# Substitutions in a minibinder against a Campylobacter SGNH/GDSL hydrolase

The target was an SGNH/GDSL hydrolase family protein from Campylobacter.

Target sequence: MINKNIVLLGESHFAFKNGITQGILDTGCNCFNLSLGGTPSLQNLYELVRNKKLLKNADLIITGSNTHDIAQYNSLDLFPKSYQVINWLYKELYFLKKKIICFIAPTPQKWLNENCVKYINTLHKKLAARYGFNIIDMNEKHLKSLYKLIQRDEAHDFDFIYERAWKKYSKQY

Starting binder: MFYKGFDLFFIDVLEKYPDITEEEFEKKVKEHIKNSKRKISPEEFEEFLEMARMLWRLFIERRR

Predicted structure:
Amino acid sequence: MINKNIVLLGESHFAFKNGITQGILDTGCNCFNLSLGGTPSLQNLYELVRNKKLLKNADLIITGSNTHDIAQYNSLDLFPKSYQVINWLYKELYFLKKKIICFIAPTPQKWLNENCVKYINTLHKKLAARYGFNIIDMNEKHLKSLYKLIQRDEAHDFDFIYERAWKKYSKQY
Amino acid sequence: MFYKGFDLFFIDVLEKYPDITEEEFEKKVKEHIKNSKRKISPEEFEEFLEMARMLWRLFIERRR
């Protein structure tokens, strides 16, 4: 994947110094990171619209907003609205006609509502499948062993796990 | 930048008033921000308005 243009459209998990950005750079790709801060799906939709020219020139777009969607839509009565917003984002991603990877960030935090975690993460994966997007779910069993290293108090370990996940994934593309 | 009340308000307005004009939508956004208890700088206010306009235009464009 040398000299490919990879655009990150997501939240703070994409901002880690030695994380997925470094993994992309190590494969010889260009990385354009639109992920500046904690952003739920509606914010990512705004960033998509205002950066459409960059996204239309991308070889690959990696998106992720599950963690902030969980915080945003934090009760059962809000789930219909979560569907409307997240589906709107995914439809606009689909219209770009680009290769899309939906990154499902780890959700180990105990303060997150478990019902909301399950619902929102499932919704992201279901919509990714509906629109034909690829999924990297950092909560999957084989990636969980890498994620357990995050529990070691080091932000650097967090970055390293995202880098490893990208190196594995890039072999499929 | 985004907060829970804004997202819910935004989607509610577009679902309830699918034919809302840009002018009417901006008025509702300004009223919502004004009635918010959040302290919003003039720069943040303009960013919310710009975002609201862009998302409204996208919503209208996709309906046609």
């Amino acid at each position: 994947m040398i000299n490919k243009n990879i655009v990150l459209l997501g939240e703070s998990h994409f901002a880690f110094k030695n994380g997925i950005t470094q993994g992309i750079l190590d494969t010889g790709c260009n990385c354009f990171n639109l992920s500046l801060g904690g952003t739920p799906s509606l914010q990512n939709l705004y960033e998509l619209v205002r950066n459409k020219k960059l996204l239309k020139n991308a070889d690959l777009i990696i998106t992720g907003s599950n963690t902030h969607d969980i915080a945003q839509y934090n009760s059962l009565d809000l789930f219909p609205k979560s569907y409307q917003v997240i589906n709107w984002l995914y439809k606009e991603l689909y219209f770009l006609k680009k290769k899309i990877i939906c990154f499902i960030a780890p959700t180990p935090q105990k303060w997150l509502n478990e019902n909301c975690v399950k619902y929102i993460n499932t919704l992201h994966k279901k919509l990714a499948a509906r629109y034909g997007f690829n999924i990297i779910d950092m909560n999957e069993k084989h990636l969980k062993s890498l994620y357990k290293l995050i529990q070691r108090d080091e932000a650097h370990d967090f970055d390293f796990i995202y880098e490893r996940a990208w190196k594995k994934y890039s072999k499929q593309y | 930048m985004f907060y829970k009340g804004f997202d819910l308000f935004f989607i509610d307005v577009l679902e309830k008033y699918p034919d809302i004009t840009e002018e009417e939508f901006e008025k509702k956004v300004k009223e919502h921000i004004k009635n918010s208890k959040r302290k919003i700088s003039p720069e943040e206010f303009e960013e919310f308005l710009e975002m609201a306009r862009m998302l409204w235009r996208l919503f209208i464009e996709r309906r046609r």

All structures and binding effects described here were computed, not measured.

## p.Leu8Gln, p.Leu14Met, p.Glu50Trp and p.Leu58Met

In the starting design, the first parent, Leu8 lay against target Tyr73, Leu78 and Lys81, and Leu58 against target Leu45, Trp88 and Glu92. Binder Glu50 grazed target Tyr46, and binder Leu14 had no lasting contact.

The mutant was predicted to bind far worse and was dropped. It could not be placed reliably on the target. Disturbing both interface leucines may have been costly, but no substitution could be blamed individually.

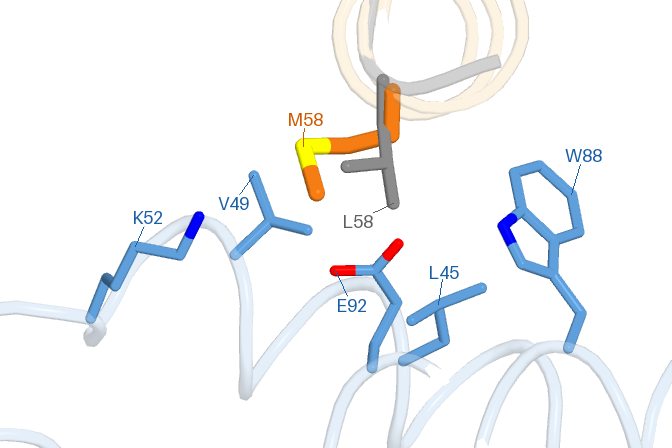
Binder p.Leu58Met, overlaid on the parent's pose near target Leu45, Trp88 and Glu92, with the old side chain gray, the new one orange and target residues blue. Dashes in these pictures mark polar contacts in a single prediction; the description keeps to bonds found in a majority of the models.

## p.Phe2Trp, p.Phe10Met, p.Phe59Ile and p.Arg62Ile

Binder Phe2 touched target Leu42 and Gln43, while binder Phe10 and Phe59 met target Trp88. Binder Arg62 formed a salt bridge with target Glu92, rested on Phe95 and sat near the like-charged Lys52.

Against the parent, this mutant lost heavily on predicted affinity. Binder Trp2 met target Pro40, Met10 only brushed target Leu42, and both new isoleucines touched target Trp88. Losing the salt bridge and the aromatic rings around that tryptophan may have contributed.

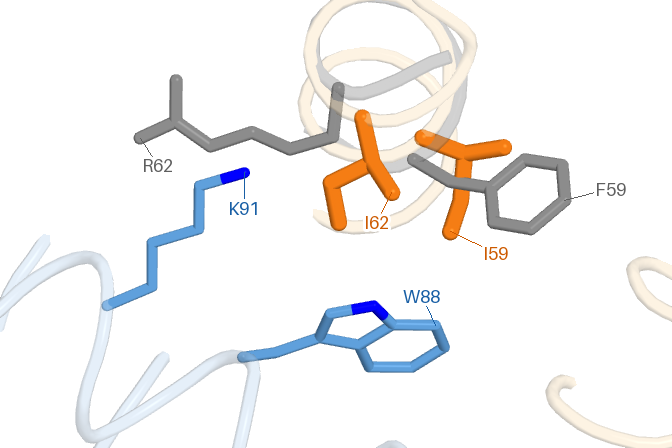
Binder p.Arg62Ile and p.Phe59Ile near target Trp88 and Lys91, with the parent overlaid on the new pose.

## p.Lys4His

Lys4, in the binder's N-terminal loop, hydrogen-bonded to target Asn74 and, through the backbone, to target Gln72.

After p.Lys4His, the modelled grip was about as tight as before, so the parent stayed. Histidine kept the backbone bond and leaned on target Gln72, but lost Asn74, suggesting that this bond was dispensable or compensated.

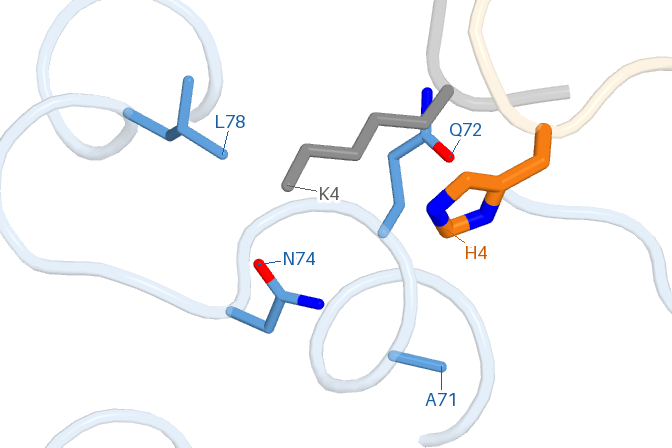
Binder p.Lys4His beside target Ala71, Gln72 and Asn74.

## p.Glu15Asn

Glu15, on the binder's first helix, rested against target Gln84.

Swapping in asparagine gave a stronger predicted binder, which became the parent. Asn15 hydrogen-bonded to target Gln84, and binder Met51 gained contact with target Leu42 and Gln43. The shorter, neutral amide, able to donate and accept hydrogen bonds, probably suited the glutamine better.

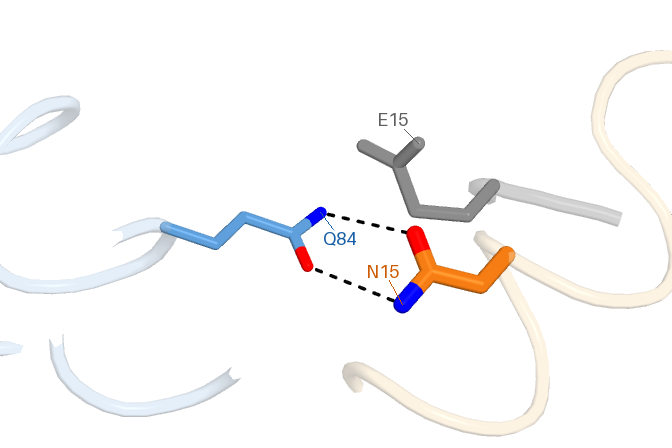
Binder p.Glu15Asn beside target Gln84.

## p.Gly5Arg, p.Asp7Asn, p.Phe10Tyr and p.Asn15Asp

Binder Gly5 skimmed target Gln72. Binder Asp7 hydrogen-bonded to that glutamine and, like binder Phe10, touched target Leu42. Binder Asn15 bonded to target Gln84.

Predicted target engagement fell sharply, and the mutant was discarded. Binder Asp15 kept its bond, but Arg5 found no steady partner, Asn7 lost target Gln72 and Tyr10 hardly reached target Leu42. Replacing the flexible glycine may have strained the loop, although its effect was not isolated.

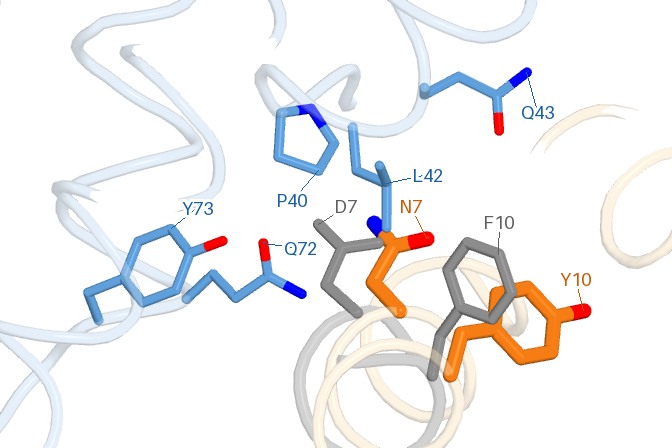
Binder p.Asp7Asn and p.Phe10Tyr near target Leu42, Gln72 and Tyr73.

## p.Ile11Gly

Ile11, on the binder's first helix, sat against target Val85.

The p.Ile11Gly mutant bound far worse in the prediction and was rejected. No dependable pose emerged. Glycine removes the hydrophobic side chain and tends to destabilize helices, and either effect could explain the loss.

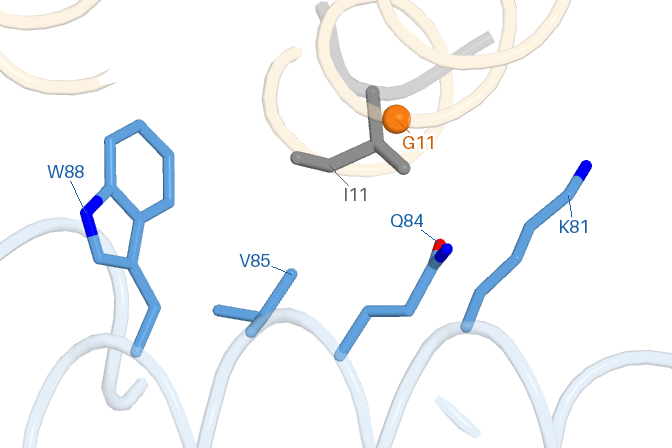
Binder p.Ile11Gly with target Lys81, Gln84, Val85 and Trp88.

## p.Asp7Asn, p.Leu8Glu, p.Asp12Glu and p.Glu47Arg

Binder Asp7 touched target Leu42 and bonded to Gln72, and binder Leu8 covered target Tyr73 and Leu78. Binder Asp12 paired with target Lys81, while binder Glu47 grazed target Tyr46 and Arg50.

The mutant lost to the parent on computed affinity. Binder Glu12 preserved the salt bridge and Arg47 remained peripheral. Binder Asn7 kept its packing without the hydrogen bond, and Glu8 made only glancing contacts. A carboxylate facing a hydrophobic patch was one plausible cause.

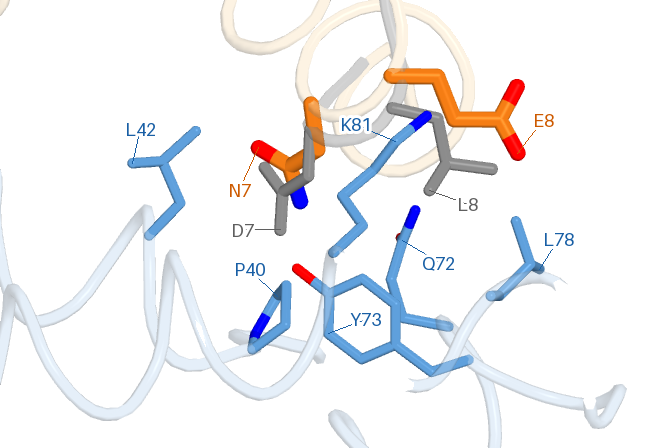
Binder p.Asp7Asn and p.Leu8Glu near target Leu42, Gln72, Tyr73 and Leu78.

## p.Leu8Ile

Here binder Leu8, still against target Tyr73 and Leu78, was changed alone.

After p.Leu8Ile, the binder was predicted to hold on more tightly, and this mutant became the parent. Isoleucine kept the same partners, while binder Asp7 came near the like-charged target Asp69. The contacts did not explain the gain, but branching closer to the backbone may have fitted the patch better.

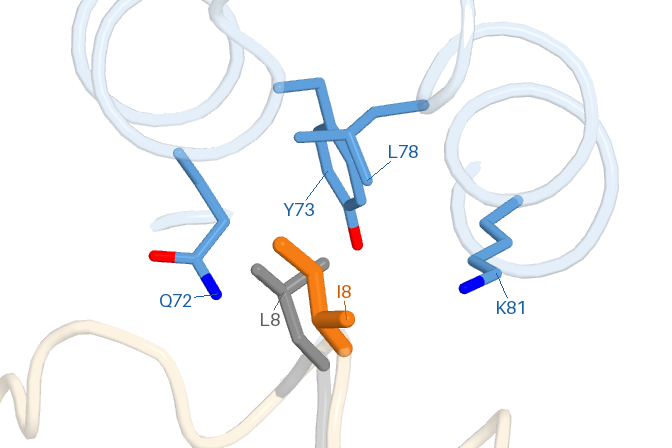
Binder p.Leu8Ile beside target Tyr73 and Leu78.

## p.Met51Arg

Met51, on the binder's third helix, lay against target Gln43 and Tyr46.

With arginine swapped in, predicted binding matched that of the parent, which was retained. Arg51 touched the same residues, presumably because its long, flexible stem could stand in for methionine.

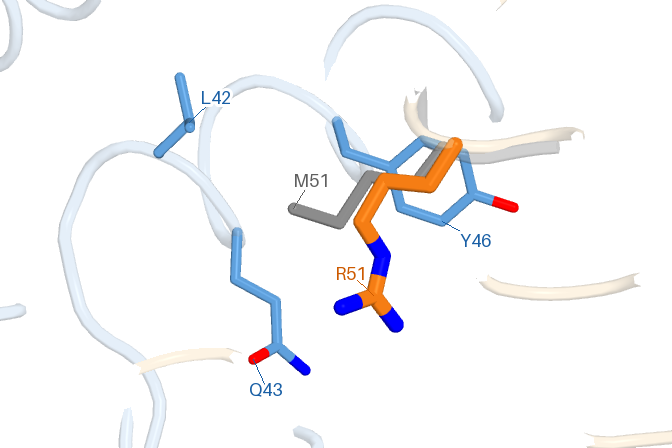
Binder p.Met51Arg near target Leu42, Gln43 and Tyr46.

## p.Met51Phe

The same binder methionine, spanning target Gln43 and Tyr46, was next replaced with an aromatic residue.

Modelled engagement was reduced, and the parent stood. Phe51 kept target Tyr46 but traded Gln43 for Leu42. Binder Phe6 lost target Leu42, and binder Leu55 lost target Tyr46. The rigid ring seemingly displaced neighbours that the flexible chains had accommodated.

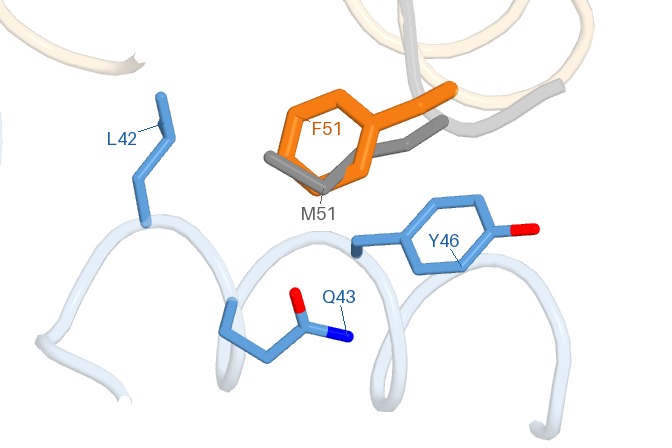
Binder p.Met51Phe near target Leu42, Gln43 and Tyr46.

## p.Ile8Trp

Binder Ile8 occupied the patch formed by target Tyr73 and Leu78.

The p.Ile8Trp mutant was predicted to bind worse and was set aside. Tryptophan kept both partners and reached target Lys81, but binder Ile11 lost that lysine and binder Gly5 lost its backbone bond to target Gln72. The indole was probably too bulky, gaining contact at other residues' expense.

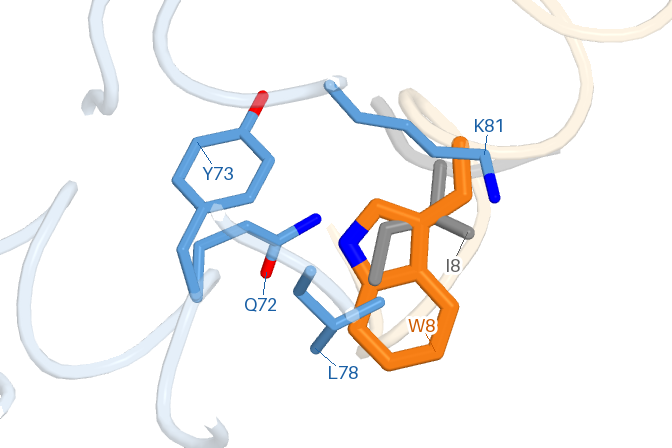
Binder p.Ile8Trp among target Gln72, Tyr73, Leu78 and Lys81.

## p.Lys4Phe, p.Met51Arg, p.Met54Thr and p.Phe59Trp

Binder Lys4 now only skimmed target Ala71 and Gln72. On the binder's third helix, Met51 touched target Gln43 and Tyr46, Met54 touched target Tyr46, Val49 and Arg50, and Phe59 met target Trp88.

The mutant won on predicted affinity and became the parent, carrying all four substitutions forward. Binder Phe4 settled on target Ala71, and Arg51 hydrogen-bonded to target Gln43. Binder Thr54 gave up target Arg50, while Trp59 kept target Trp88. Binder Asp7 lost its bond to target Tyr73 but gained backbone-mediated bonds with Leu42 and Gln72. Since p.Met51Arg alone had tied, the gain probably required at least one of the other substitutions.

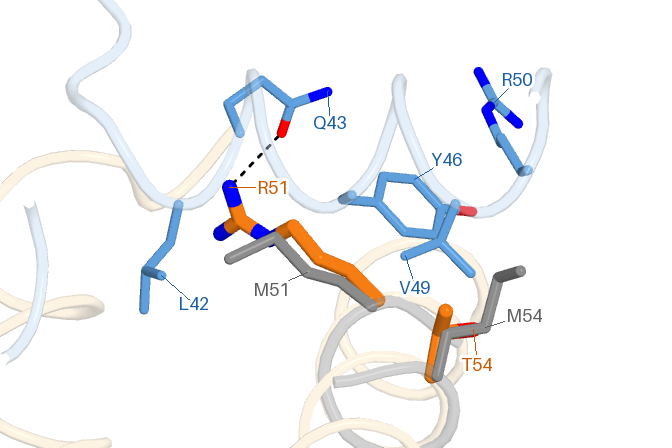
Binder p.Met54Thr and p.Met51Arg near target Gln43, Tyr46, Val49 and Arg50.

## p.Phe25Leu

Phe25, on the binder's second helix, had no persistent target contact.

After p.Phe25Leu, the predicted hold was about the same, and the parent was kept. Leu25 also stayed clear of the target. Contacts shifted elsewhere, with binder Glu47 pairing with target Arg50 and binder Asp7 losing target Pro40, but a conservative swap away from the interface apparently mattered little.

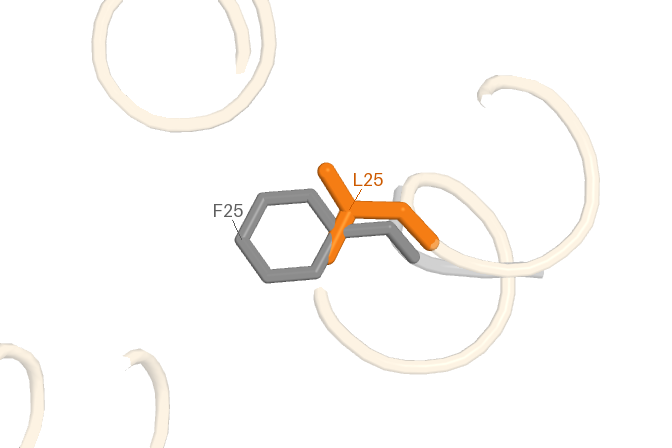
Binder p.Phe25Leu, with no target residue near enough to draw.

## p.Phe4Tyr, p.Asp12Glu, p.Leu55Tyr and p.Arg62Leu

Binder Phe4 touched target Ala71, and binder Leu55 nestled among target Leu42, Leu45 and Tyr46. Binder Asp12 and Arg62 formed salt bridges with target Lys81 and Glu92, respectively.

These swaps gave a much weaker predicted binder, which was dropped. Binder Tyr4 hydrogen-bonded to target His68, and Tyr55 to the backbone of target Leu42. However, Tyr55 lost target Leu45, both salt bridges vanished, and binder Leu62 met target Lys91 instead. The new bonds apparently could not offset those losses.

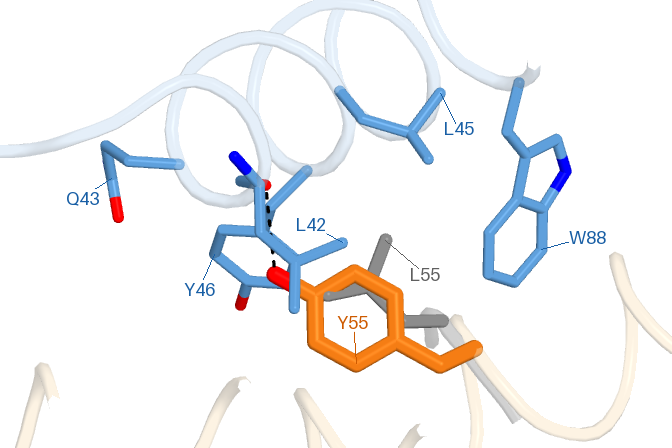
Binder p.Leu55Tyr near target Leu42, Leu45, Tyr46 and Trp88.

## p.Met1Phe

Met1, at the binder's N-terminus, had no stable target partner in this parent.

The computed effect on engagement was negligible, so the parent remained. Phe1 reached target Leu36, and binder Glu47 bonded to target Tyr46. Contact from a potentially mobile chain end may have been worth little.

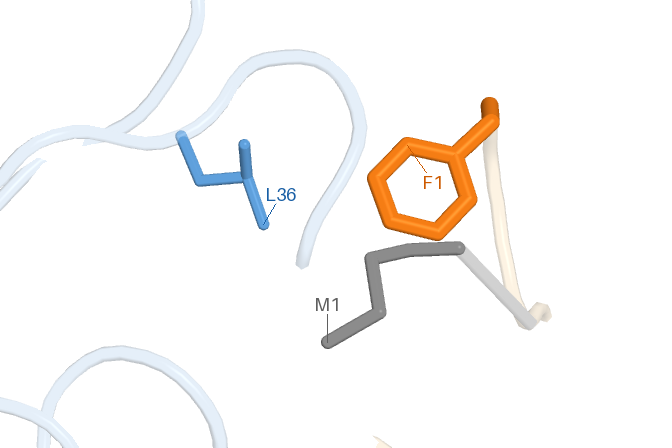
Binder p.Met1Phe near target Leu36, with the parent overlaid on the new pose.

## p.Tyr3Leu, p.Phe4Pro, p.Asp7Pro and p.Trp59Tyr

Binder Tyr3 lay along target Gly38, Thr39 and Pro40, Phe4 on target Ala71, and Trp59 on target Trp88. Binder Asp7 bonded to the backbone of target Ser41 and Leu42, touched Pro40 and Gln72, and sat near Asp69.

The mutant was predicted to bind about as well as the parent and was not adopted. Binder Leu3 and Pro4 made no lasting contacts. Binder Pro7 touched target Leu42 and Gln72 without hydrogen bonds, and Tyr59 kept target Trp88. Proline rigidity or relief of charge repulsion may have balanced the losses, but the contacts left this unresolved.

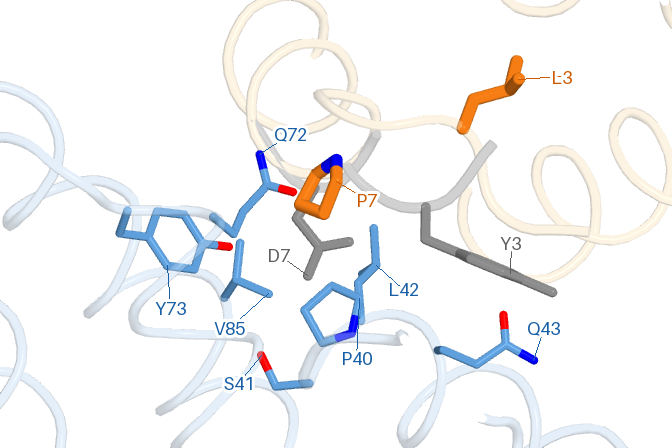
Binder p.Asp7Pro and p.Tyr3Leu near target Pro40, Ser41, Leu42 and Gln72.

## The best design and what the predictions favor

The best design carried p.Lys4Phe, p.Leu8Ile, p.Glu15Asn, p.Met51Arg, p.Met54Thr and p.Phe59Trp. It was predicted to bind far better than the starting design, with a confidently modelled interface.

Best binder: MFYFGFDIFFIDVLNKYPDITEEEFEKKVKEHIKNSKRKISPEEFEEFLERARTLWRLWIERRR

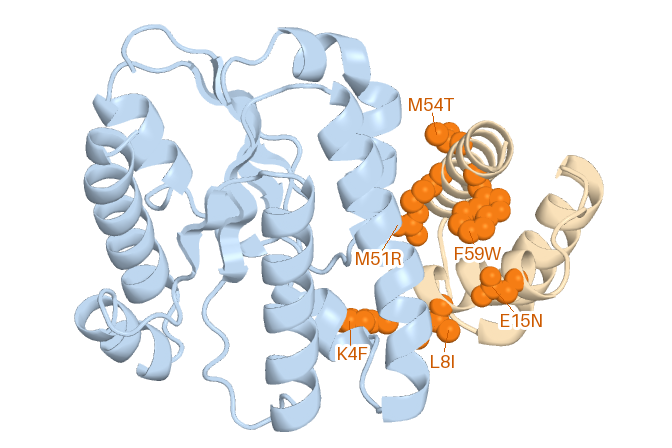
The final complex, with the target pale blue, the binder pale orange and side chains that differ from the start as orange spheres.

On the binder's first helix, the predictions favored compact hydrophobic residues: Ile8 against target Tyr73 and Leu78, and Ile11 against target Val85. Beside them, binder Asn15 offered an amide to target Gln84, and Asp12 a negative charge to target Lys81.

On the third helix, they favored a flexible chain at binder position 51, facing target Gln43 and Tyr46. The best design also kept leucines at 55 and 58 against target Leu45, aromatic rings at 10 and 59 against target Trp88, and Arg62 opposite target Glu92. Support for these was less direct, because they were changed only in combinations. The binder's N-terminal loop tolerated several substitutions, and even Asp7's hydrogen bonds proved replaceable in one combination.

The predictions argued against glycine at binder position 11, tryptophan at 8 and phenylalanine at 51. More tentatively, they disfavored polar residues at 8 and aliphatic replacements for Arg62.